How does a binder hold on to a surface that is both charged and greasy? The target here is the regulatory protein RecX from Pasteurellaceae, or possibly one domain of it. Its largely helical site mixes arginines and lysines with aromatic rings, a leucine and a glutamate, so a partner must accommodate charges of both signs while covering nonpolar patches.

Target sequence: MSGKNWQSDRRFTENYLHYRSQKGYGLNRIKQELFQLKGISSEIVEDVLAEMDIDWFEIAHSVLRKKFPHYAQEQDFKMKQKIWRYMLSHGFQSEEFADLVGSGENEFY

Starting design, a helical minibinder of 94 residues: QREEERREFVERFRAEIKSELRLLRELVRDQDGEGLVMVRQLEDIVEDRIEDFRANEDGNPEDFEEDVQEIMAFARRALLEELREEREARERRQ

The predicted pose of the binder on its target:
């Protein structure tokens, strides 16, 4: 196995996870990007992630507060769908934000 | 008119990014390493982001620009590092 390529992939993955998560992107999207850009598998990403201290729930909350500052008081169903669509498209899992939005109905029909 | 302005924005941004991608492709043109592969994958990623933005009428143009430029900047840094490593490896063979 080429140790230089493997260590380069791990270093790339670590830096990418750090920078993209700090920009407000969730793990699902980061995994997709790493695979598309360098062919880095989910297994490698998870292995690198195990060595890092990233709080995806806190990142999701930060994104909600910044992008949708009134998310907690939102009662309009279409606006809640917009928030859900935004968060999922940015790579967050429903468990990371659903309770914060308060939709009760996790609907993307 | 908002749809027209949005369409014009997308075309201007696509042209700008294509120009940047062309510069990156020139940077790696004579290389046999992962650089050329990364540039091709970067082109695909950028097109996917543009299409996602076009499909999402509520998307914020400034957020979209920041997203793509962040990926471009990260890829550019990775490409420069790859080129530096290739040069160092070549020098060690001599």

All structures here are computed, and so is every verdict on whether a mutation strengthens, weakens or maintains binding; nothing is measured. Mutations are always in the binder, and each design is made from and compared with the current lead, initially the starting design.

## Design 1

What happens when E85D shortens an acidic side chain in helix 3?

Prediction: The mutation is harmless, and the current lead stays. Glu85 only grazes the target's Arg11 and Asp85 keeps no steady contact, so there seems to be little to lose.

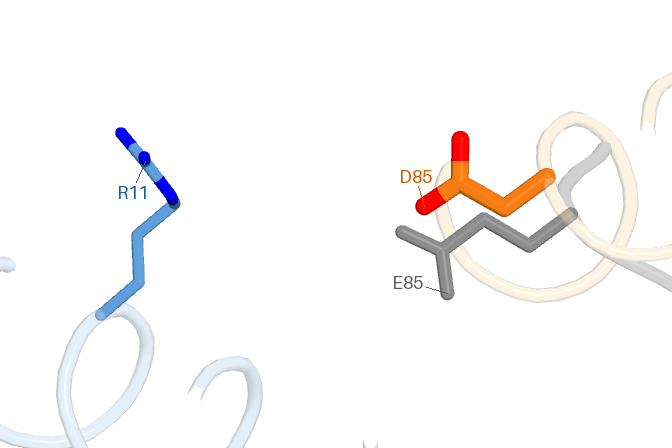
E85D beside the target's Arg11, with the old side chain gray, the new one orange and target residues blue. Here and below, any dashes link polar atoms that lie close in one sampled model; only those that persist from model to model count as bonds in the text.

## Design 2

How does the binder take R49K in helix 2 together with D63T in helix 3?

Prediction: The pair is very harmful. In the current lead, Arg49 forms a salt bridge with the target's Glu33, and Asp63 forms one with the target's Lys67. The variant cannot be placed reliably. Lysine keeps the charge but changes its shape and reach, while threonine removes a charge; either could be responsible.

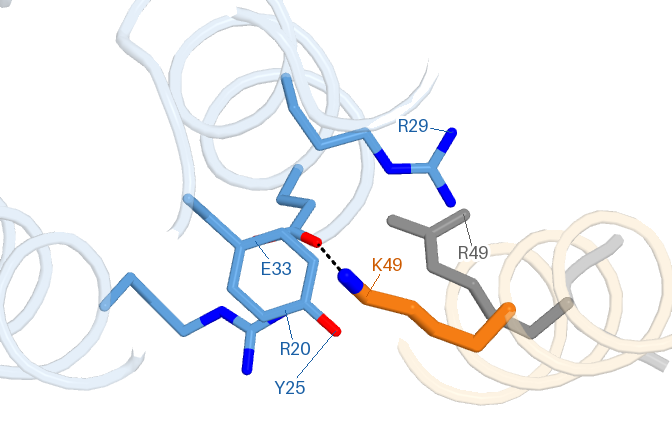
R49K with the target's Arg20, Tyr25, Arg29 and Glu33.

## Design 3

What does reversing a charge in helix 3 with D67R do?

Prediction: This design comes out far behind. Asp67 pairs with the target's Arg20 and Arg29 and rests against its Tyr25, although the target's Glu33 is also close. No dependable binding arrangement emerges with arginine, which would plausibly repel both former salt-bridge partners.

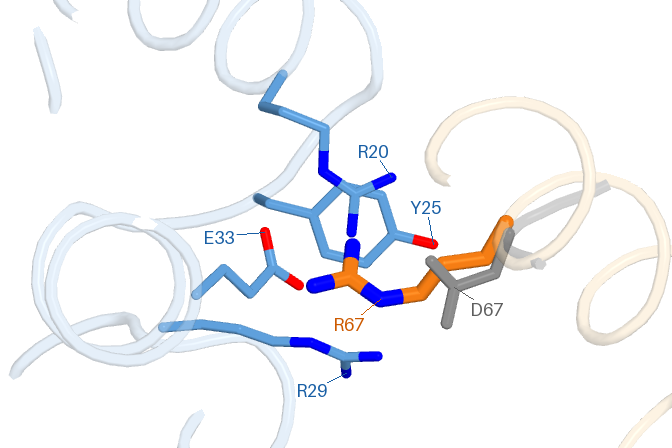
D67R laid onto the earlier pose, with the target's Arg20, Tyr25, Arg29 and Glu33.

## Design 4

And if D63F puts an aromatic ring in helix 3?

Prediction: The mutation is harmful. Phenylalanine cannot reproduce Asp63's salt bridge to the target's Lys67, and the binder's placement becomes uncertain. That ion pair probably contributes to binding.

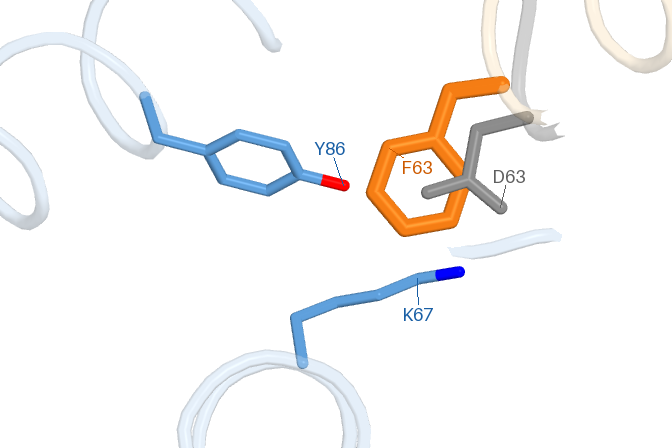
D63F with the target's Lys67 and Tyr86.

## Design 5

What follows from E34Q and L42A, both in helix 2?

Prediction: Together they are strongly harmful. Glu34 only brushes the target's Asn5 and Lys38, and Leu42 its Leu37, yet the variant finds no convincing fit. Such light contacts do not explain the loss, and the effects of removing charge and removing bulk cannot be separated.

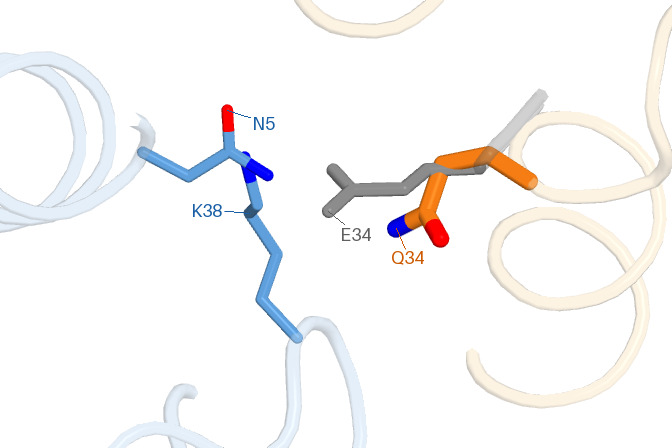
E34Q with the target's Asn5 and Lys38.

## Design 6

How does the charge reversal E85K fare?

Prediction: It comes out level, leaving the current lead in place. Lys85 trades a faint touch on the target's Arg11 for a hydrogen bond to its Ser8. With aspartate also tolerated, charge appears to matter little here.

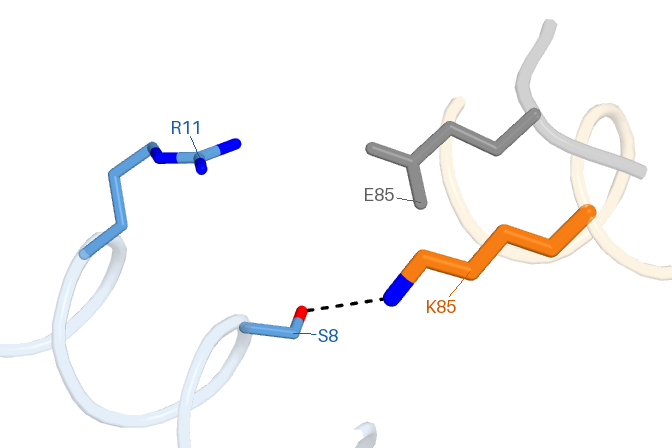
E85K with the target's Ser8 and Arg11.

## Design 7

What about L42Y in helix 2 combined with E85P in helix 3?

Prediction: The combination falls far behind. The original residues make only glancing contact with the target's Leu37 and Arg11, respectively, and the new complex is poorly defined. Tyrosine might crowd the interface, or proline, lacking a backbone NH, might disrupt its helix.

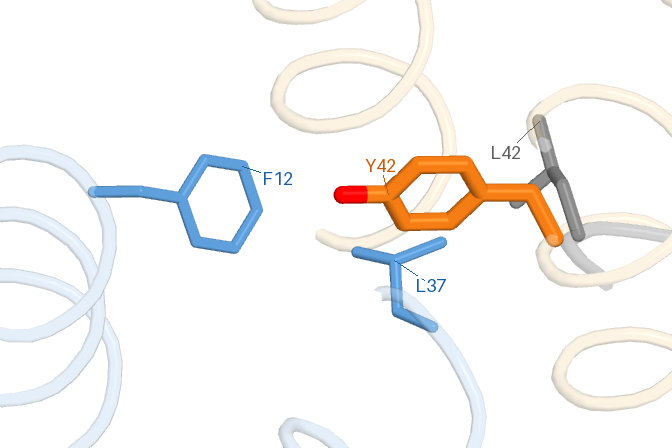
L42Y laid onto the earlier pose, with the target's Phe12 and Leu37.

## Design 8

What comes of M38L, an exchange of nonpolar residues in helix 2?

Prediction: The mutation is very helpful, and this design becomes the current lead. Met38 lies against the target's Leu37 and Lys38, whereas leucine keeps just the Leu37 contact. Elsewhere, the binder's Glu70 gains a backbone hydrogen bond with the target's Tyr19. The less flexible leucine may seat the binder better.

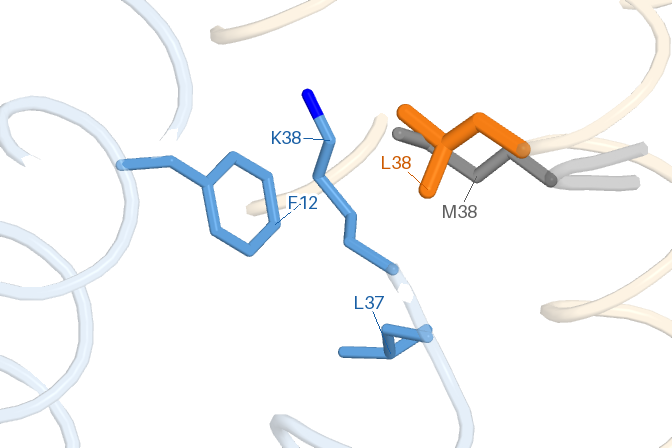
M38L with the target's Phe12, Leu37 and Lys38.

## Design 9

With Leu38 in place, what does R49H do in helix 2?

Prediction: It proves highly harmful. Arg49 bridges to the target's Glu33 despite the like charge of the target's Arg29 nearby. Histidine is shorter and mostly neutral, so it probably cannot sustain that pairing, and the model no longer settles on a position for the binder.

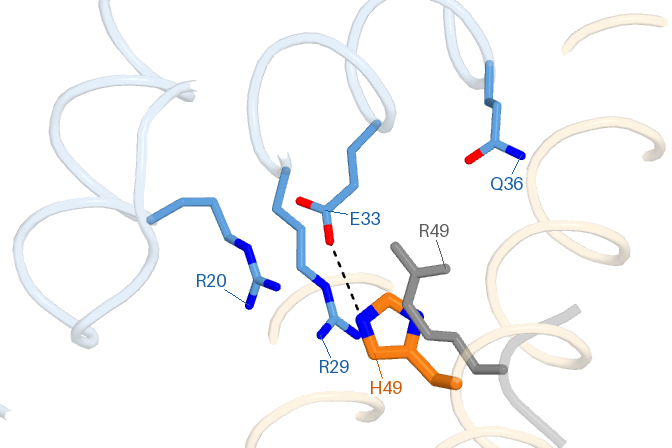
R49H with the target's Arg20, Arg29, Glu33 and Gln36.

## Design 10

How do R49Q and I71Y, in helices 2 and 3, fare together?

Prediction: They come out far behind, with no trustworthy model of the complex. Glutamine gives up the charge that pairs with the target's Glu33, while tyrosine adds bulk where Ile71 lies against the target's Arg20. The first fits the earlier losses at position 49, but neither mutation is isolated.

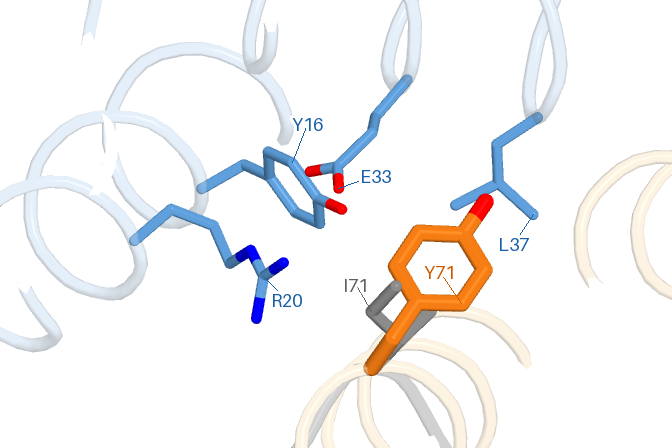
I71Y with the target's Tyr16, Arg20, Glu33 and Leu37.

## Design 11

What is the effect of an uncharged ring, introduced by D67Y?

Prediction: The harm is large. Tyrosine cannot replace Asp67's salt bridges to the target's Arg20 and Arg29, and the docking is again unresolved. Since this residue brings no positive charge, losing the small acidic side chain may be damaging in itself.

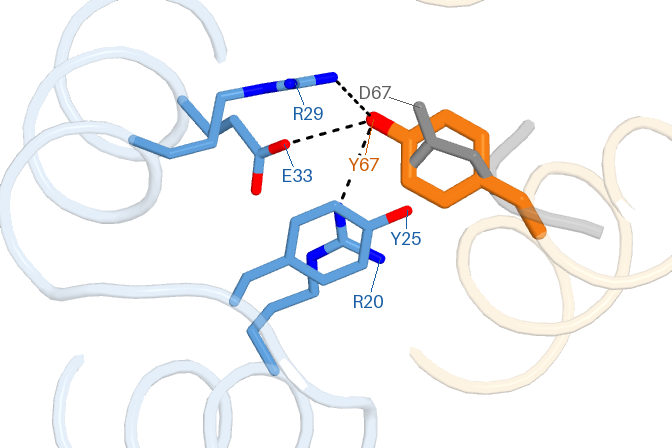
D67Y with the target's Arg20, Tyr25, Arg29 and Glu33.

## Design 12

What does E82Y do further along helix 3?

Prediction: The design lands far behind. Neither Glu82 nor Tyr82 touches the target steadily, and the binder's Glu81 even gains a salt bridge with the target's Arg11. The contacts leave this result unexplained.

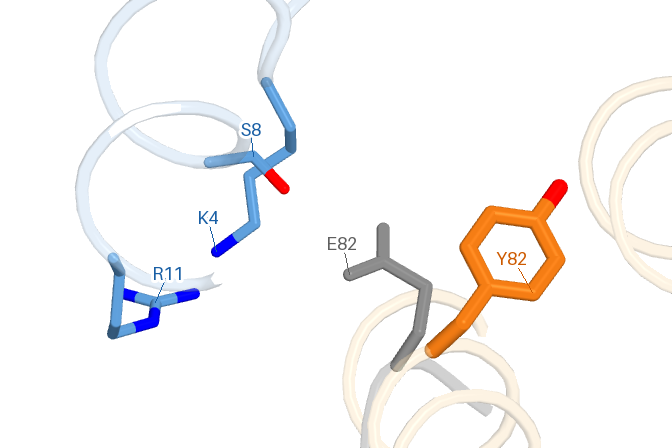
E82Y with the target's Lys4, Ser8 and Arg11.

## Design 13

What if D48L turns an acidic position in helix 2 nonpolar?

Prediction: The swap is harmless but is not carried forward. Asp48's hydrogen bond to the target's Gln36 gives way to a light touch, while the binder's Leu38 gains contact with the target's Phe12. The bond may be worth little, or the new packing may offset its loss.

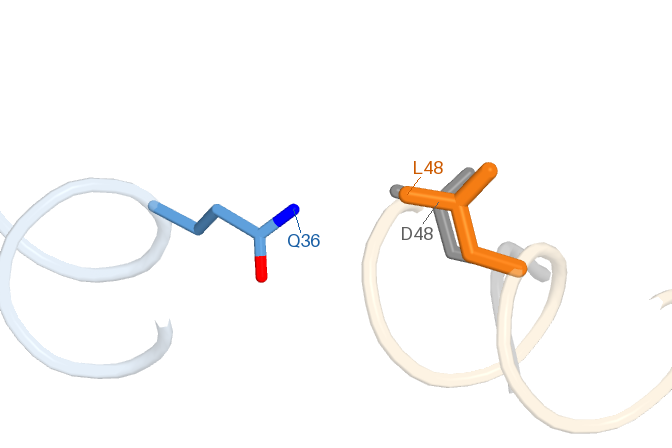
D48L with the target's Gln36.

## Design 14

How does Q41N, a shorter amide in helix 2, compare?

Prediction: It comes out ahead and becomes the current lead. Like Gln41, Asn41 sits against the target's Leu37, but it adds a hydrogen bond to that residue's backbone. The binder's Leu38 also reaches the target's Phe12. The shorter side chain seems to put the amide at a suitable distance for bonding.

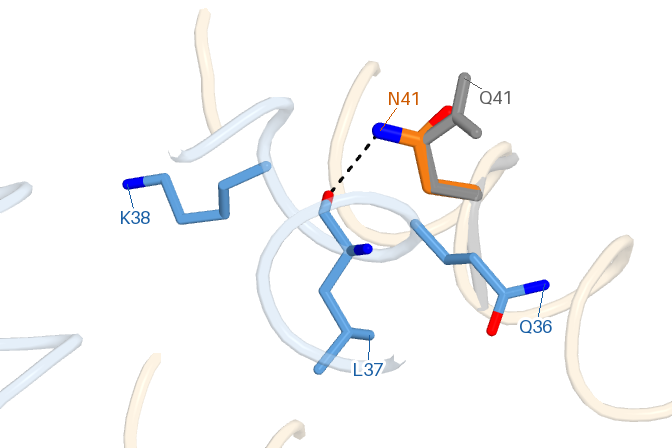
Q41N with the target's Gln36, Leu37 and Lys38.

## Design 15

What happens when L38I swaps leucine for its isomer?

Prediction: The mutation is very harmful. Leu38 nestles against the target's Phe12 and Leu37, but isoleucine scarcely reaches Leu37, and the binder shifts. New contacts form, including a salt bridge from the binder's Asp58 to the target's Lys82. However, Asn41 stops packing against the target's Leu37, Glu70 loses its backbone bond with the target's Tyr19, and Glu85 loses the salt bridge it makes with the target's Arg11 in the current lead. Branching next to the backbone probably fits this spot poorly.

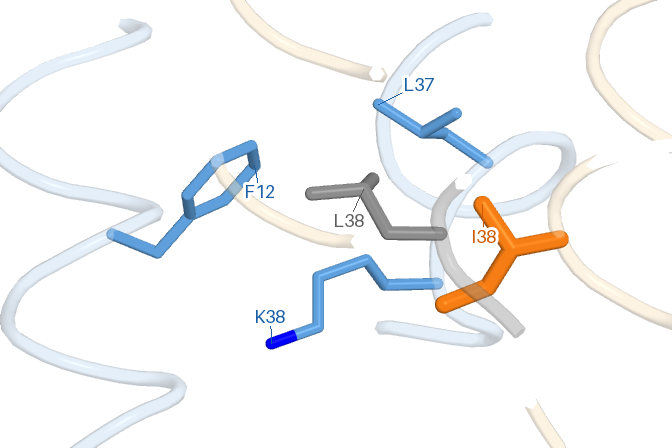
L38I with the target's Phe12, Leu37 and Lys38.

## Design 16

What do two new arginines, L42R in helix 2 and E81R in helix 3, bring?

Prediction: They put the design far behind. Leu42 just skims the target's Leu37 and Glu81 has no lasting contact, yet the variant has no credible docked position. Extra positive charge may be unwelcome near this basic site, though neither mutation can be singled out.

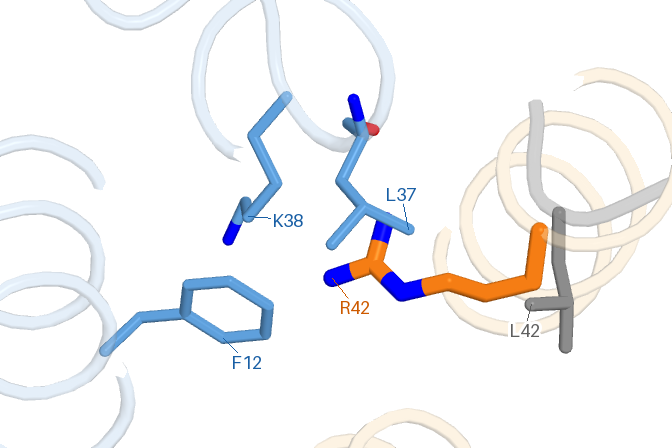
L42R laid onto the earlier pose, with the target's Phe12, Leu37 and Lys38.

## Design 17

How do the larger side chains of F74W and E81Y play out in helix 3?

Prediction: The pair is strongly harmful. Phe74 fits among the target's Phe12, Asn15, Tyr16 and Tyr19; tryptophan keeps the aromatic neighbors but loses Asn15. Tyr81 adds only a slight touch on the target's Arg11. The binder's Leu38, Glu70 and Glu85 lose their respective links to the target's Leu37, Tyr19 and Arg11. Added bulk may unseat the interface, but either mutation could be the cause.

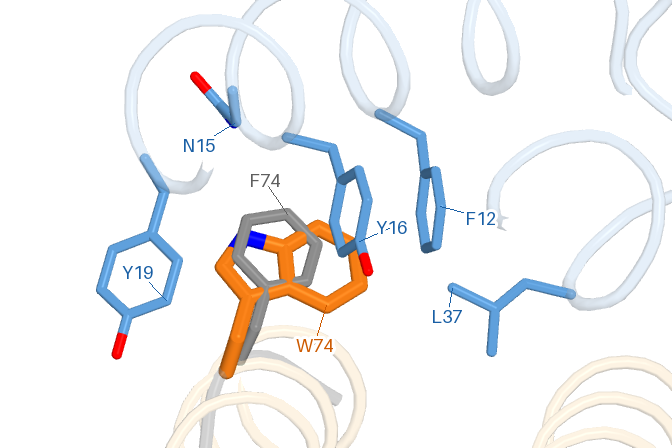
F74W with the target's Phe12, Asn15, Tyr16, Tyr19 and Leu37.

## Design 18

What about lysine at position 67, through D67K?

Prediction: It comes out far behind. A positive side chain replaces the acid that pairs with the target's Arg20 and Arg29, and the binding geometry is left in doubt. Arginine, tyrosine and lysine all lack the carboxylate, the likeliest common explanation.

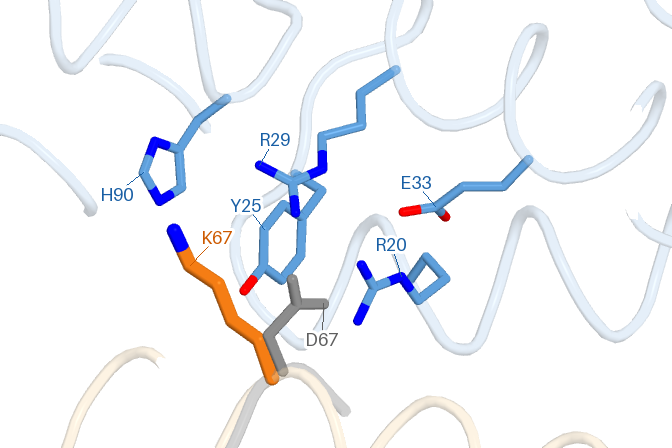
D67K laid onto the earlier pose, with the target's Arg20, Tyr25, Arg29, Glu33 and His90.

## Design 19

What results from I45L in helix 2 together with E70D in helix 3?

Prediction: The pair is helpful and gives a new current lead. Leu45 keeps isoleucine's contacts with the target's Gln36 and Leu37 and adds Glu33, while the binder's Leu42 now rests firmly on Leu37. Asp70 gives up a salt bridge to the target's Arg20, but retains the one to Lys23, along with the backbone bond to Tyr19 and packing against both. Closer packing along helix 2 may explain the gain, though the credit cannot be divided.

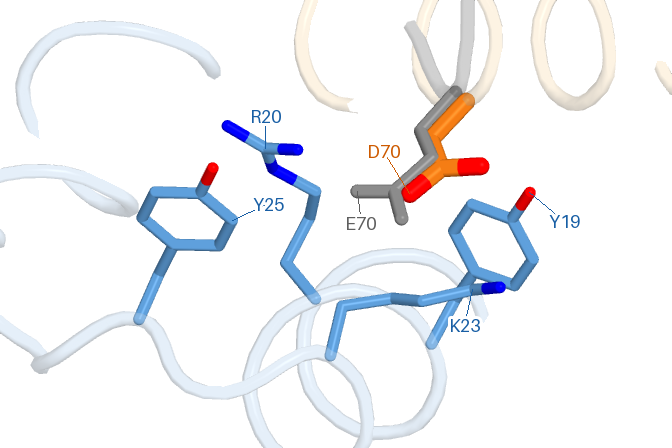
E70D with the target's Tyr19, Arg20, Lys23 and Tyr25.

## What the target wants

The best design overall is design 19, carrying M38L, Q41N, I45L and E70D. It comes out far ahead of the starting design in the prediction, and its interface is modelled with confidence.

Final sequence: QREEERREFVERFRAEIKSELRLLRELVRDQDGEGLVLVRNLEDLVEDRIEDFRANEDGNPEDFEEDVQDIMAFARRALLEELREEREARERRQ

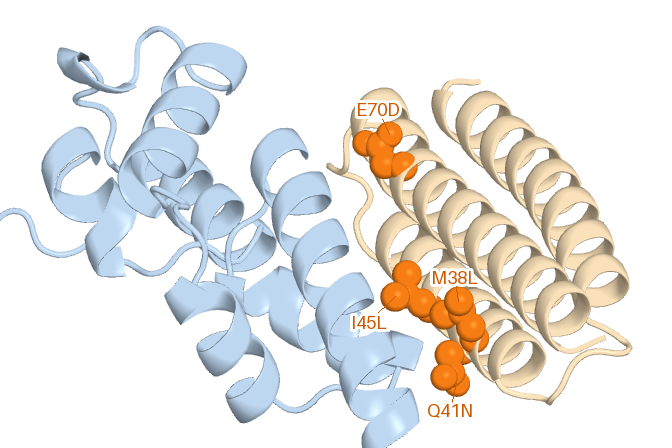
The final complex, with the target pale blue, the binder pale orange and side chains that differ from the start as orange spheres.

In helix 2, the predictions favor close packing around the target's Leu37. Leucine at binder position 38 does better than methionine or isoleucine, and the short amide of Asn41 bonds to the target's backbone. Leu42 and Leu45 complete the patch, although both positions were changed only alongside others. In helix 3, Phe74 sits in the target's aromatic cluster, with Ala78 against the target's Phe12 and Ile71 against its Arg20.

The predictions also favor matched charges: the binder's Asp67 facing Arg20 and Arg29, Asp63 facing the target's Lys67, Asp70 facing Lys23, and Arg49 facing Glu33. Binder positions 48 and 85 look more forgiving, accepting leucine and either charge, respectively.

They argue against removing the acids at binder positions 63 and 67, replacing Arg49, or placing isoleucine at 38 or tyrosine at 82. Larger rings at 71 and 74 and proline at 85 also call for caution, on the weaker evidence of paired mutations.